The starting design is an antibody Fv modelled against a response regulator receiver domain-containing protein from Spirosoma fluviale, resting on a mostly helical surface. Nothing here is measured at the bench: structures and binding effects alike are computed predictions.

Target: MHKYLILHKIYDLVLLSKYIMRNHILFVDDDPFIGFLIQHGLKKKFELTSCTNGLQAIDWFEKGHQPDLIITDLNMPLVTGQALIERIRSSSRGQQIPILVVSANTDNIVRNYCQELGANDFIGKPFSLKELILRINRQLQSTPIA

Starting design: VH: QVQLQESGAEVMKPGASVKISCKATGYNLIYRSMEWVKQRPGHGLEWIGEIQPVLRRIYYNEKFKGKATFTADTSSNTAYMQLSSLTSEDSAVYYCARAPASGYYWGQGTTLTVSS VL: DIELTQSPATLSVTPGDSVSLSCRASQSVLKQLHWYQQKSHESPRLLIKYASQLQSGIPSRFSGSGSGTDFTLSINSVETEDFGMYFCQQVLFYPKTFGGGTKLEIK

Numbering runs sequentially along each chain. The heavy chain covers a largely hydrophobic patch around target Ile109, Val110 and Tyr113 and reaches Gln82 and Glu86. The light chain lies across target Leu55, Ile58, Glu62 and Arg87. Each candidate is built on and compared with the template, the best design so far.

Heavy Val54, in CDR-H2, nestles against target Ile109, Val110 and Tyr113. Does Val54Gln weaken or strengthen the predicted grip? It weakens it greatly, and the binder can no longer be placed reliably. A longer, polar side chain probably suits this greasy patch poorly, and valine stays.

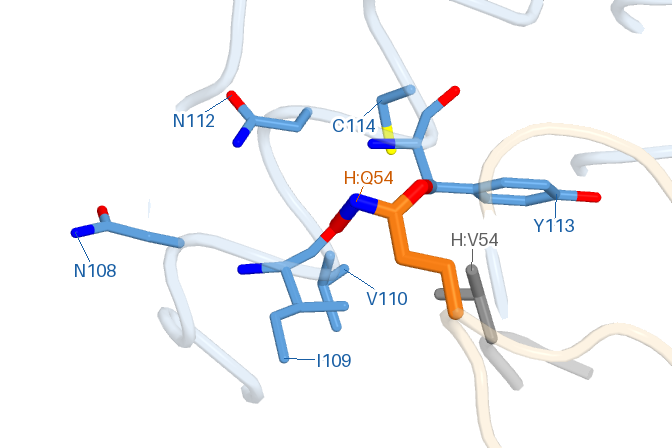
Heavy Val54Gln near target Ile109, Val110 and Tyr113, with the old side chain gray, the new one orange and target residues blue. Only one of the repeated predictions is pictured each time, with dashes for its possible hydrogen bonds; a bond that most other predictions lack is treated as absent in the text.

Light Gln53, in CDR-L2, hydrogen-bonds to target Arg87 and the backbone of Ser90. Does Gln53Ile give the target a stronger partner than the template? Yes, a stronger one is predicted. Isoleucine gives up those bonds and leans on target Ser91. Exposed hydrogen bonds may be worth little where water competes for them. This candidate becomes the template.

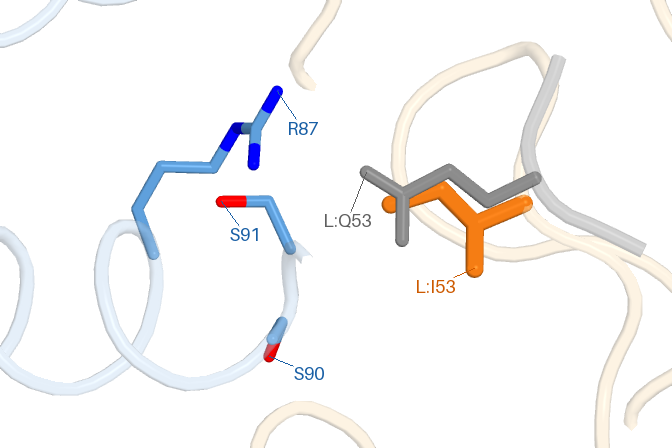
Light Gln53Ile near target Arg87, Ser90 and Ser91.

Heavy Tyr31 lies against target Asn112, Tyr113 and Glu116, heavy Ala101 against Glu86, and light Leu92 against Leu55. Could heavy Tyr31Lys and Ala101Met with light Leu92Val tighten the hold? No, the computed hold is looser. Lysine forms a salt bridge with target Glu116 but loses the ring's other contacts, methionine finds no steady partner, and valine only grazes the target. Light Phe93 picks up target Leu55, while light Ile53 leaves Ser91. Lost packing may outweigh the new charge pair, and the template stands.

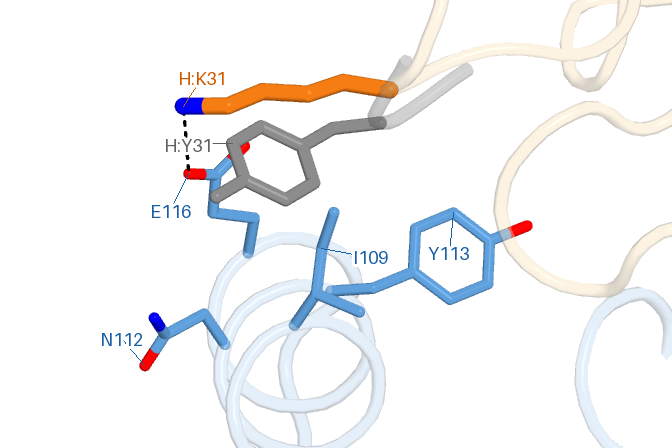
Heavy Tyr31Lys near target Ile109, Asn112, Tyr113 and Glu116.

Heavy Gln52 hydrogen-bonds to target Gln82. Is Gln52Ile expected to weaken or strengthen the grip? To weaken it. Isoleucine merely brushes target Gln82 and Tyr113; heavy Tyr31 gains target Ile109, and light Ile53 loses Ser91. Here, unlike at light 53, the hydrogen bond seems worth having, so glutamine stays.

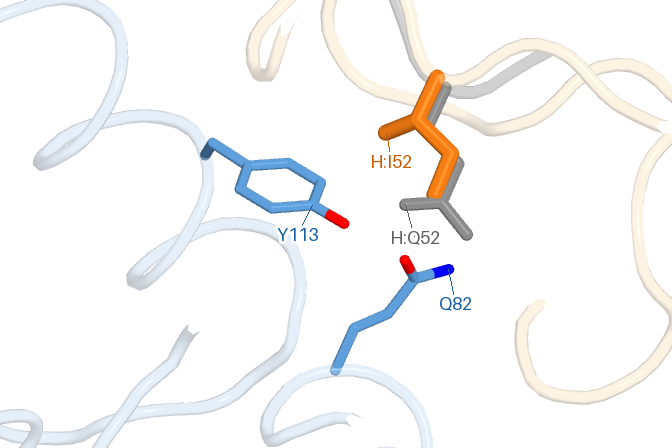
Heavy Gln52Ile near target Gln82 and Tyr113.

Heavy Ile30 touches target Ile109, while light Gln32 rests on Ile58 and hydrogen-bonds to Glu62. Do heavy Ile30Val and light Gln32Glu make a stronger partner? No, a far weaker one is predicted, with no dependable placement, and both are dropped. Turning a hydrogen-bond donor into an acid beside target Glu62 is a plausible cause, though the shorter valine may contribute.

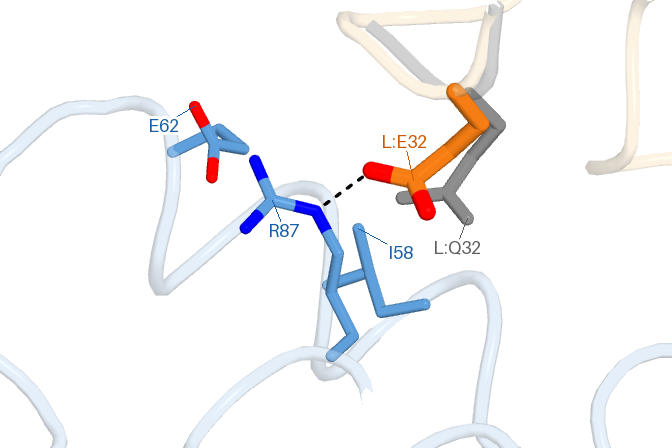
Light Gln32Glu near target Ile58, Glu62 and Arg87.

In the template, heavy Ser33 hydrogen-bonds to target Gln82 and light Leu30 sits against Asp59. Could heavy Ser33Arg with light Leu30Pro give a tighter hold? No, the modelled hold is much looser. Arginine lies along target Gln82 and pairs with Glu86, but proline makes only glancing contact, and light Lys31 loses its backbone bond to target Glu62. Proline may distort CDR-L1, or arginine may crowd a small site. Neither is kept.

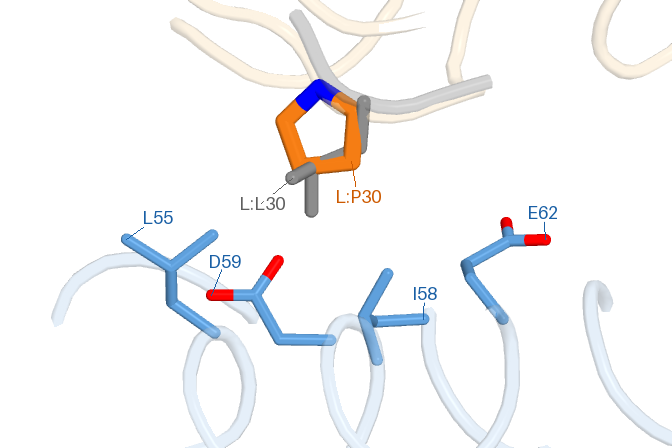
Light Leu30Pro near target Leu55, Ile58, Asp59 and Glu62.

Light Lys31 touches target Glu62 and bonds to it through its own backbone, while light Tyr50 covers Arg87 and Ser90. Do light Lys31Arg and Tyr50Glu weaken or strengthen the predicted grip? They weaken it sharply, leaving the arrangement uncertain and the template unchanged. Glutamate might complement target Arg87, but it probably cannot replace the ring's broad surface. The bulkier arginine could also be at fault.

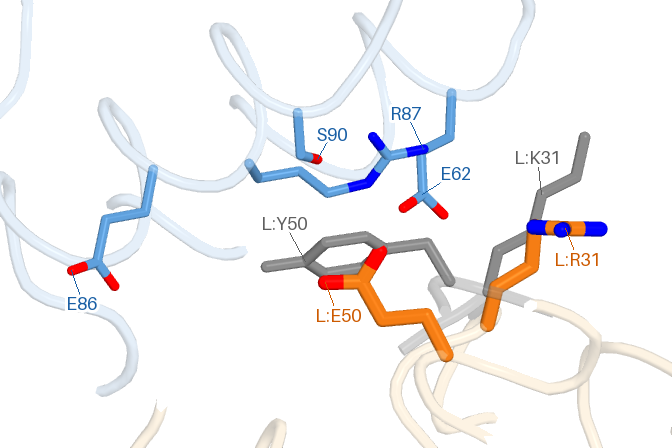
Light Tyr50Glu and Lys31Arg near target Glu62, Glu86, Arg87 and Ser90.

Light Lys31 thus still meets target Glu62, while light Phe93 has no steady contact. Do light Lys31Glu and Phe93Leu offer the target a stronger partner? Yes, the prediction is a stronger one, and both enter the template. Glutamate keeps the backbone bond and adds a salt bridge to target Arg87, despite the like charge of nearby Glu62. Leucine makes no lasting contact, so the bridge is the likelier explanation, although the replacements are not tried separately.

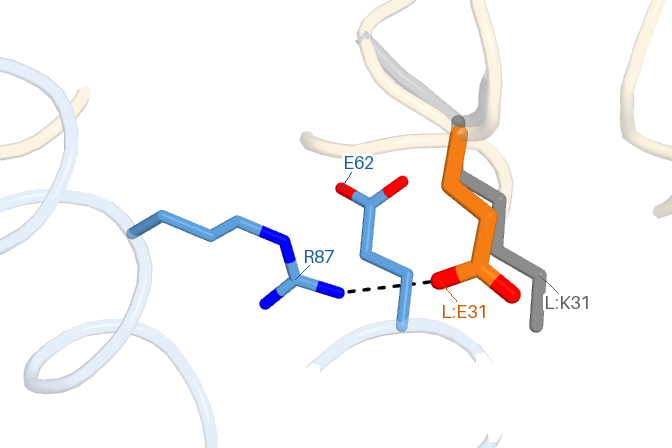
Light Lys31Glu near target Glu62 and Arg87.

Heavy Arg32 now only skims target Glu116 and Leu117, and light framework residue Lys49 skims Ser90. Could heavy Arg32Ser with light Lys49Tyr tighten the hold? No, the computed hold stays similar. Serine has no steady partner and tyrosine remains marginal, while heavy Ala101 and light Ile53 lose their contacts. Both replaced residues seem peripheral, and the template is retained.

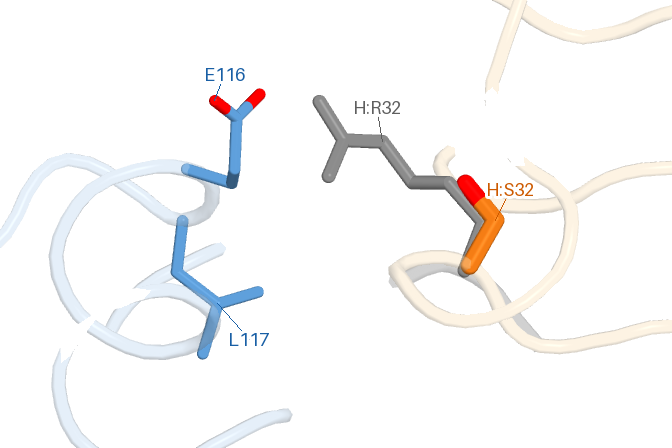
Heavy Arg32Ser near target Glu116 and Leu117.

Heavy Arg57 hydrogen-bonds to Asn75 in a target loop. Does Arg57Asp weaken or strengthen the grip? Neither, the predicted grip is essentially unchanged. Aspartate makes no lasting contact, while heavy Gln52 settles against target Tyr113. The bond to Asn75 appears dispensable, but with nothing gained, arginine stays.

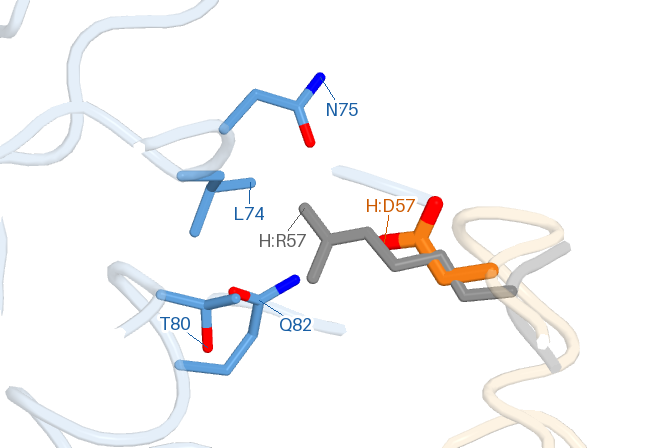
Heavy Arg57Asp near target Leu74, Asn75, Thr80 and Gln82.

Heavy Arg32 grazes target Glu116, light Leu30 lies on Ile58 and Asp59, and light Glu31 engages Glu62 and Arg87. Do heavy Arg32Asn with light Leu30Arg and Glu31Asn make a stronger partner? No, a much weaker one is expected, with no trustworthy fit, and all are discarded. Losing leucine's hydrophobic contact and glutamate's charge together may unseat CDR-L1, though no single cause can be picked out.

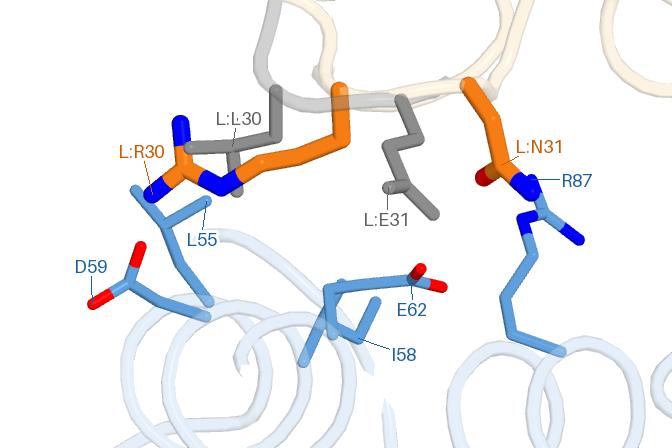
Light Leu30Arg and Glu31Asn near target Leu55, Ile58, Asp59, Glu62 and Arg87.

Heavy Asn28, heavy Ala99 and light Tyr94 have no steady contact with the target. Could heavy Asn28Arg and Ala99Arg with light Tyr94Pro give a tighter hold? Yes, the modelled hold is tighter, and this candidate becomes the template. Heavy Arg99 reaches from CDR-H3 to form a salt bridge with target Glu86, light Pro94 meets Leu78, and heavy Arg28 stays unengaged. Heavy Tyr31 adds target Ile109, while heavy Arg57 and light Ile53 let go of Asn75 and Ser91. The new charge pair and nonpolar contact may share the credit.

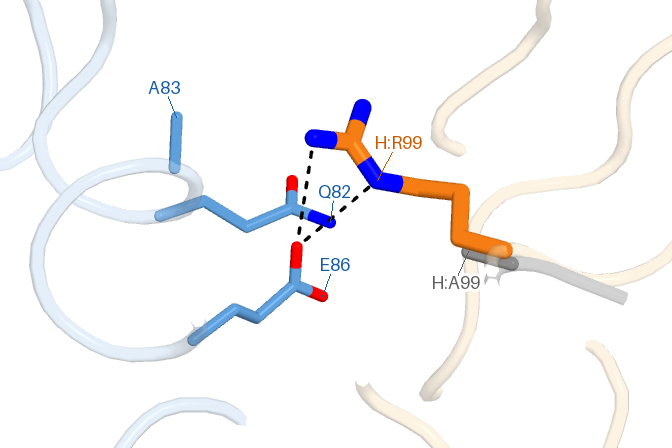
Heavy Ala99Arg near target Gln82, Ala83 and Glu86.

In this template heavy Arg32 forms a salt bridge with target Glu116, and heavy Val54 still touches Ile109, Val110 and Tyr113. Do heavy Arg32Tyr and Val54Ala weaken or strengthen the grip? Neither, it is predicted to be about the same, so the template stands. Tyrosine hydrogen-bonds to target Glu116 and alanine keeps only Tyr113, but heavy Leu55 takes over Val110 and heavy Arg57 bonds to Gln82. Neighbours can apparently cover for a smaller nonpolar residue at heavy 54.

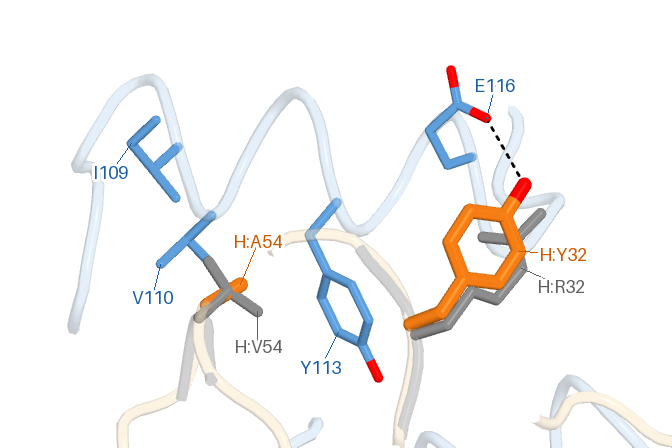
Heavy Val54Ala and Arg32Tyr near target Ile109, Val110, Tyr113 and Glu116.

Light Glu31 pairs with target Arg87 beside Glu62, and light Leu92 now just brushes Leu55 and Val79. Do light Glu31Arg and Leu92Glu give the target a stronger partner? No, a far weaker one is predicted, without a settled position, and neither is kept. Arginine would face the like charge of target Arg87, and glutamate would bring a charge to hydrophobic neighbours. Either could be responsible.

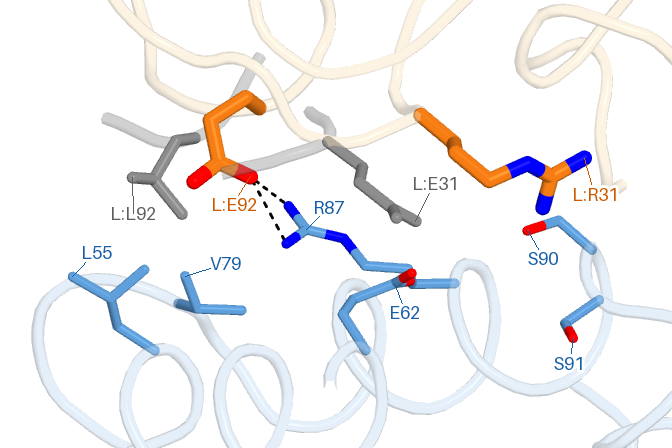
Light Glu31Arg and Leu92Glu near target Leu55, Glu62, Val79 and Arg87.

Heavy Arg32 pairs with target Glu116, heavy Ser33 bonds to Gln82, and light Tyr50 covers Arg87 and Ser90. Could heavy Arg32Pro and Ser33Gln with light Tyr50Glu tighten the hold? No, the computed hold is far looser and the placement unreliable, so the template stays. Proline may bend CDR-H1, glutamine may be too large, and the tyrosine ring is again missing; their effects cannot be separated.

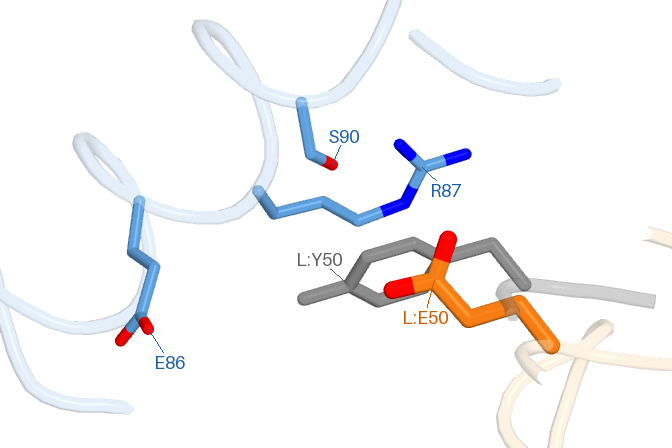
Light Tyr50Glu near target Glu86, Arg87 and Ser90.

The best design overall carries heavy Asn28Arg and Ala99Arg with light Lys31Glu, Gln53Ile, Phe93Leu and Tyr94Pro. It is predicted to bind far better than the start, with a confidently modelled interface. Light Ile53 no longer holds target Ser91, so the contacts leave its benefit partly unexplained.

Final design: VH: QVQLQESGAEVMKPGASVKISCKATGYRLIYRSMEWVKQRPGHGLEWIGEIQPVLRRIYYNEKFKGKATFTADTSSNTAYMQLSSLTSEDSAVYYCARRPASGYYWGQGTTLTVSS VL: DIELTQSPATLSVTPGDSVSLSCRASQSVLEQLHWYQQKSHESPRLLIKYASILQSGIPSRFSGSGSGTDFTLSINSVETEDFGMYFCQQVLLPPKTFGGGTKLEIK

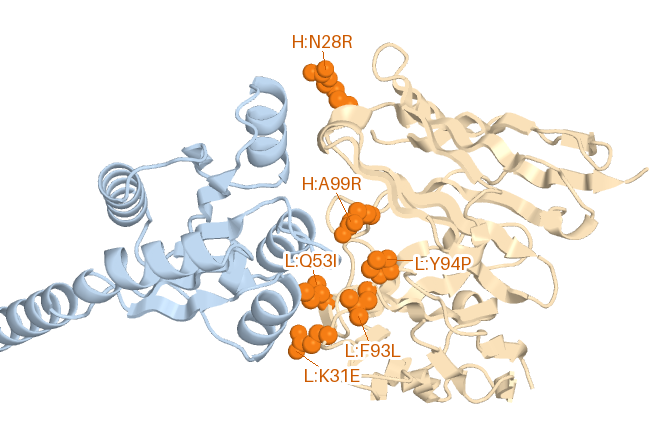
The whole final complex, with the target pale blue, the binder pale orange and side chains that differ from the start as orange spheres.

Against this target, the predictions favor nonpolar and aromatic cover for Ile109, Val110 and Tyr113, supplied by heavy Ile30, Tyr31, Val54 and Leu55. They favor hydrogen-bonding partners for target Gln82, as in heavy Gln52 and the small Ser33. On the light chain, the favored design keeps Leu30 on target Ile58, neutral Gln32 beside Glu62, and Tyr50 over Arg87 and Ser90. It adds a base at heavy 99 for target Glu86, an acid at light 31 for Arg87, and proline at light 94 against Leu78. Heavy 32 and 57 look more forgiving.

The predictions argue most directly against glutamine at heavy 54 and isoleucine at heavy 52. Less certainly, because these come in combinations, they disfavor acids at light 32, 50 and 92, arginine at light 31, larger residues at heavy 33, and proline at light 30 or heavy 32. New salt bridges accompany predicted gains when the surrounding packing and hydrogen bonds are largely preserved.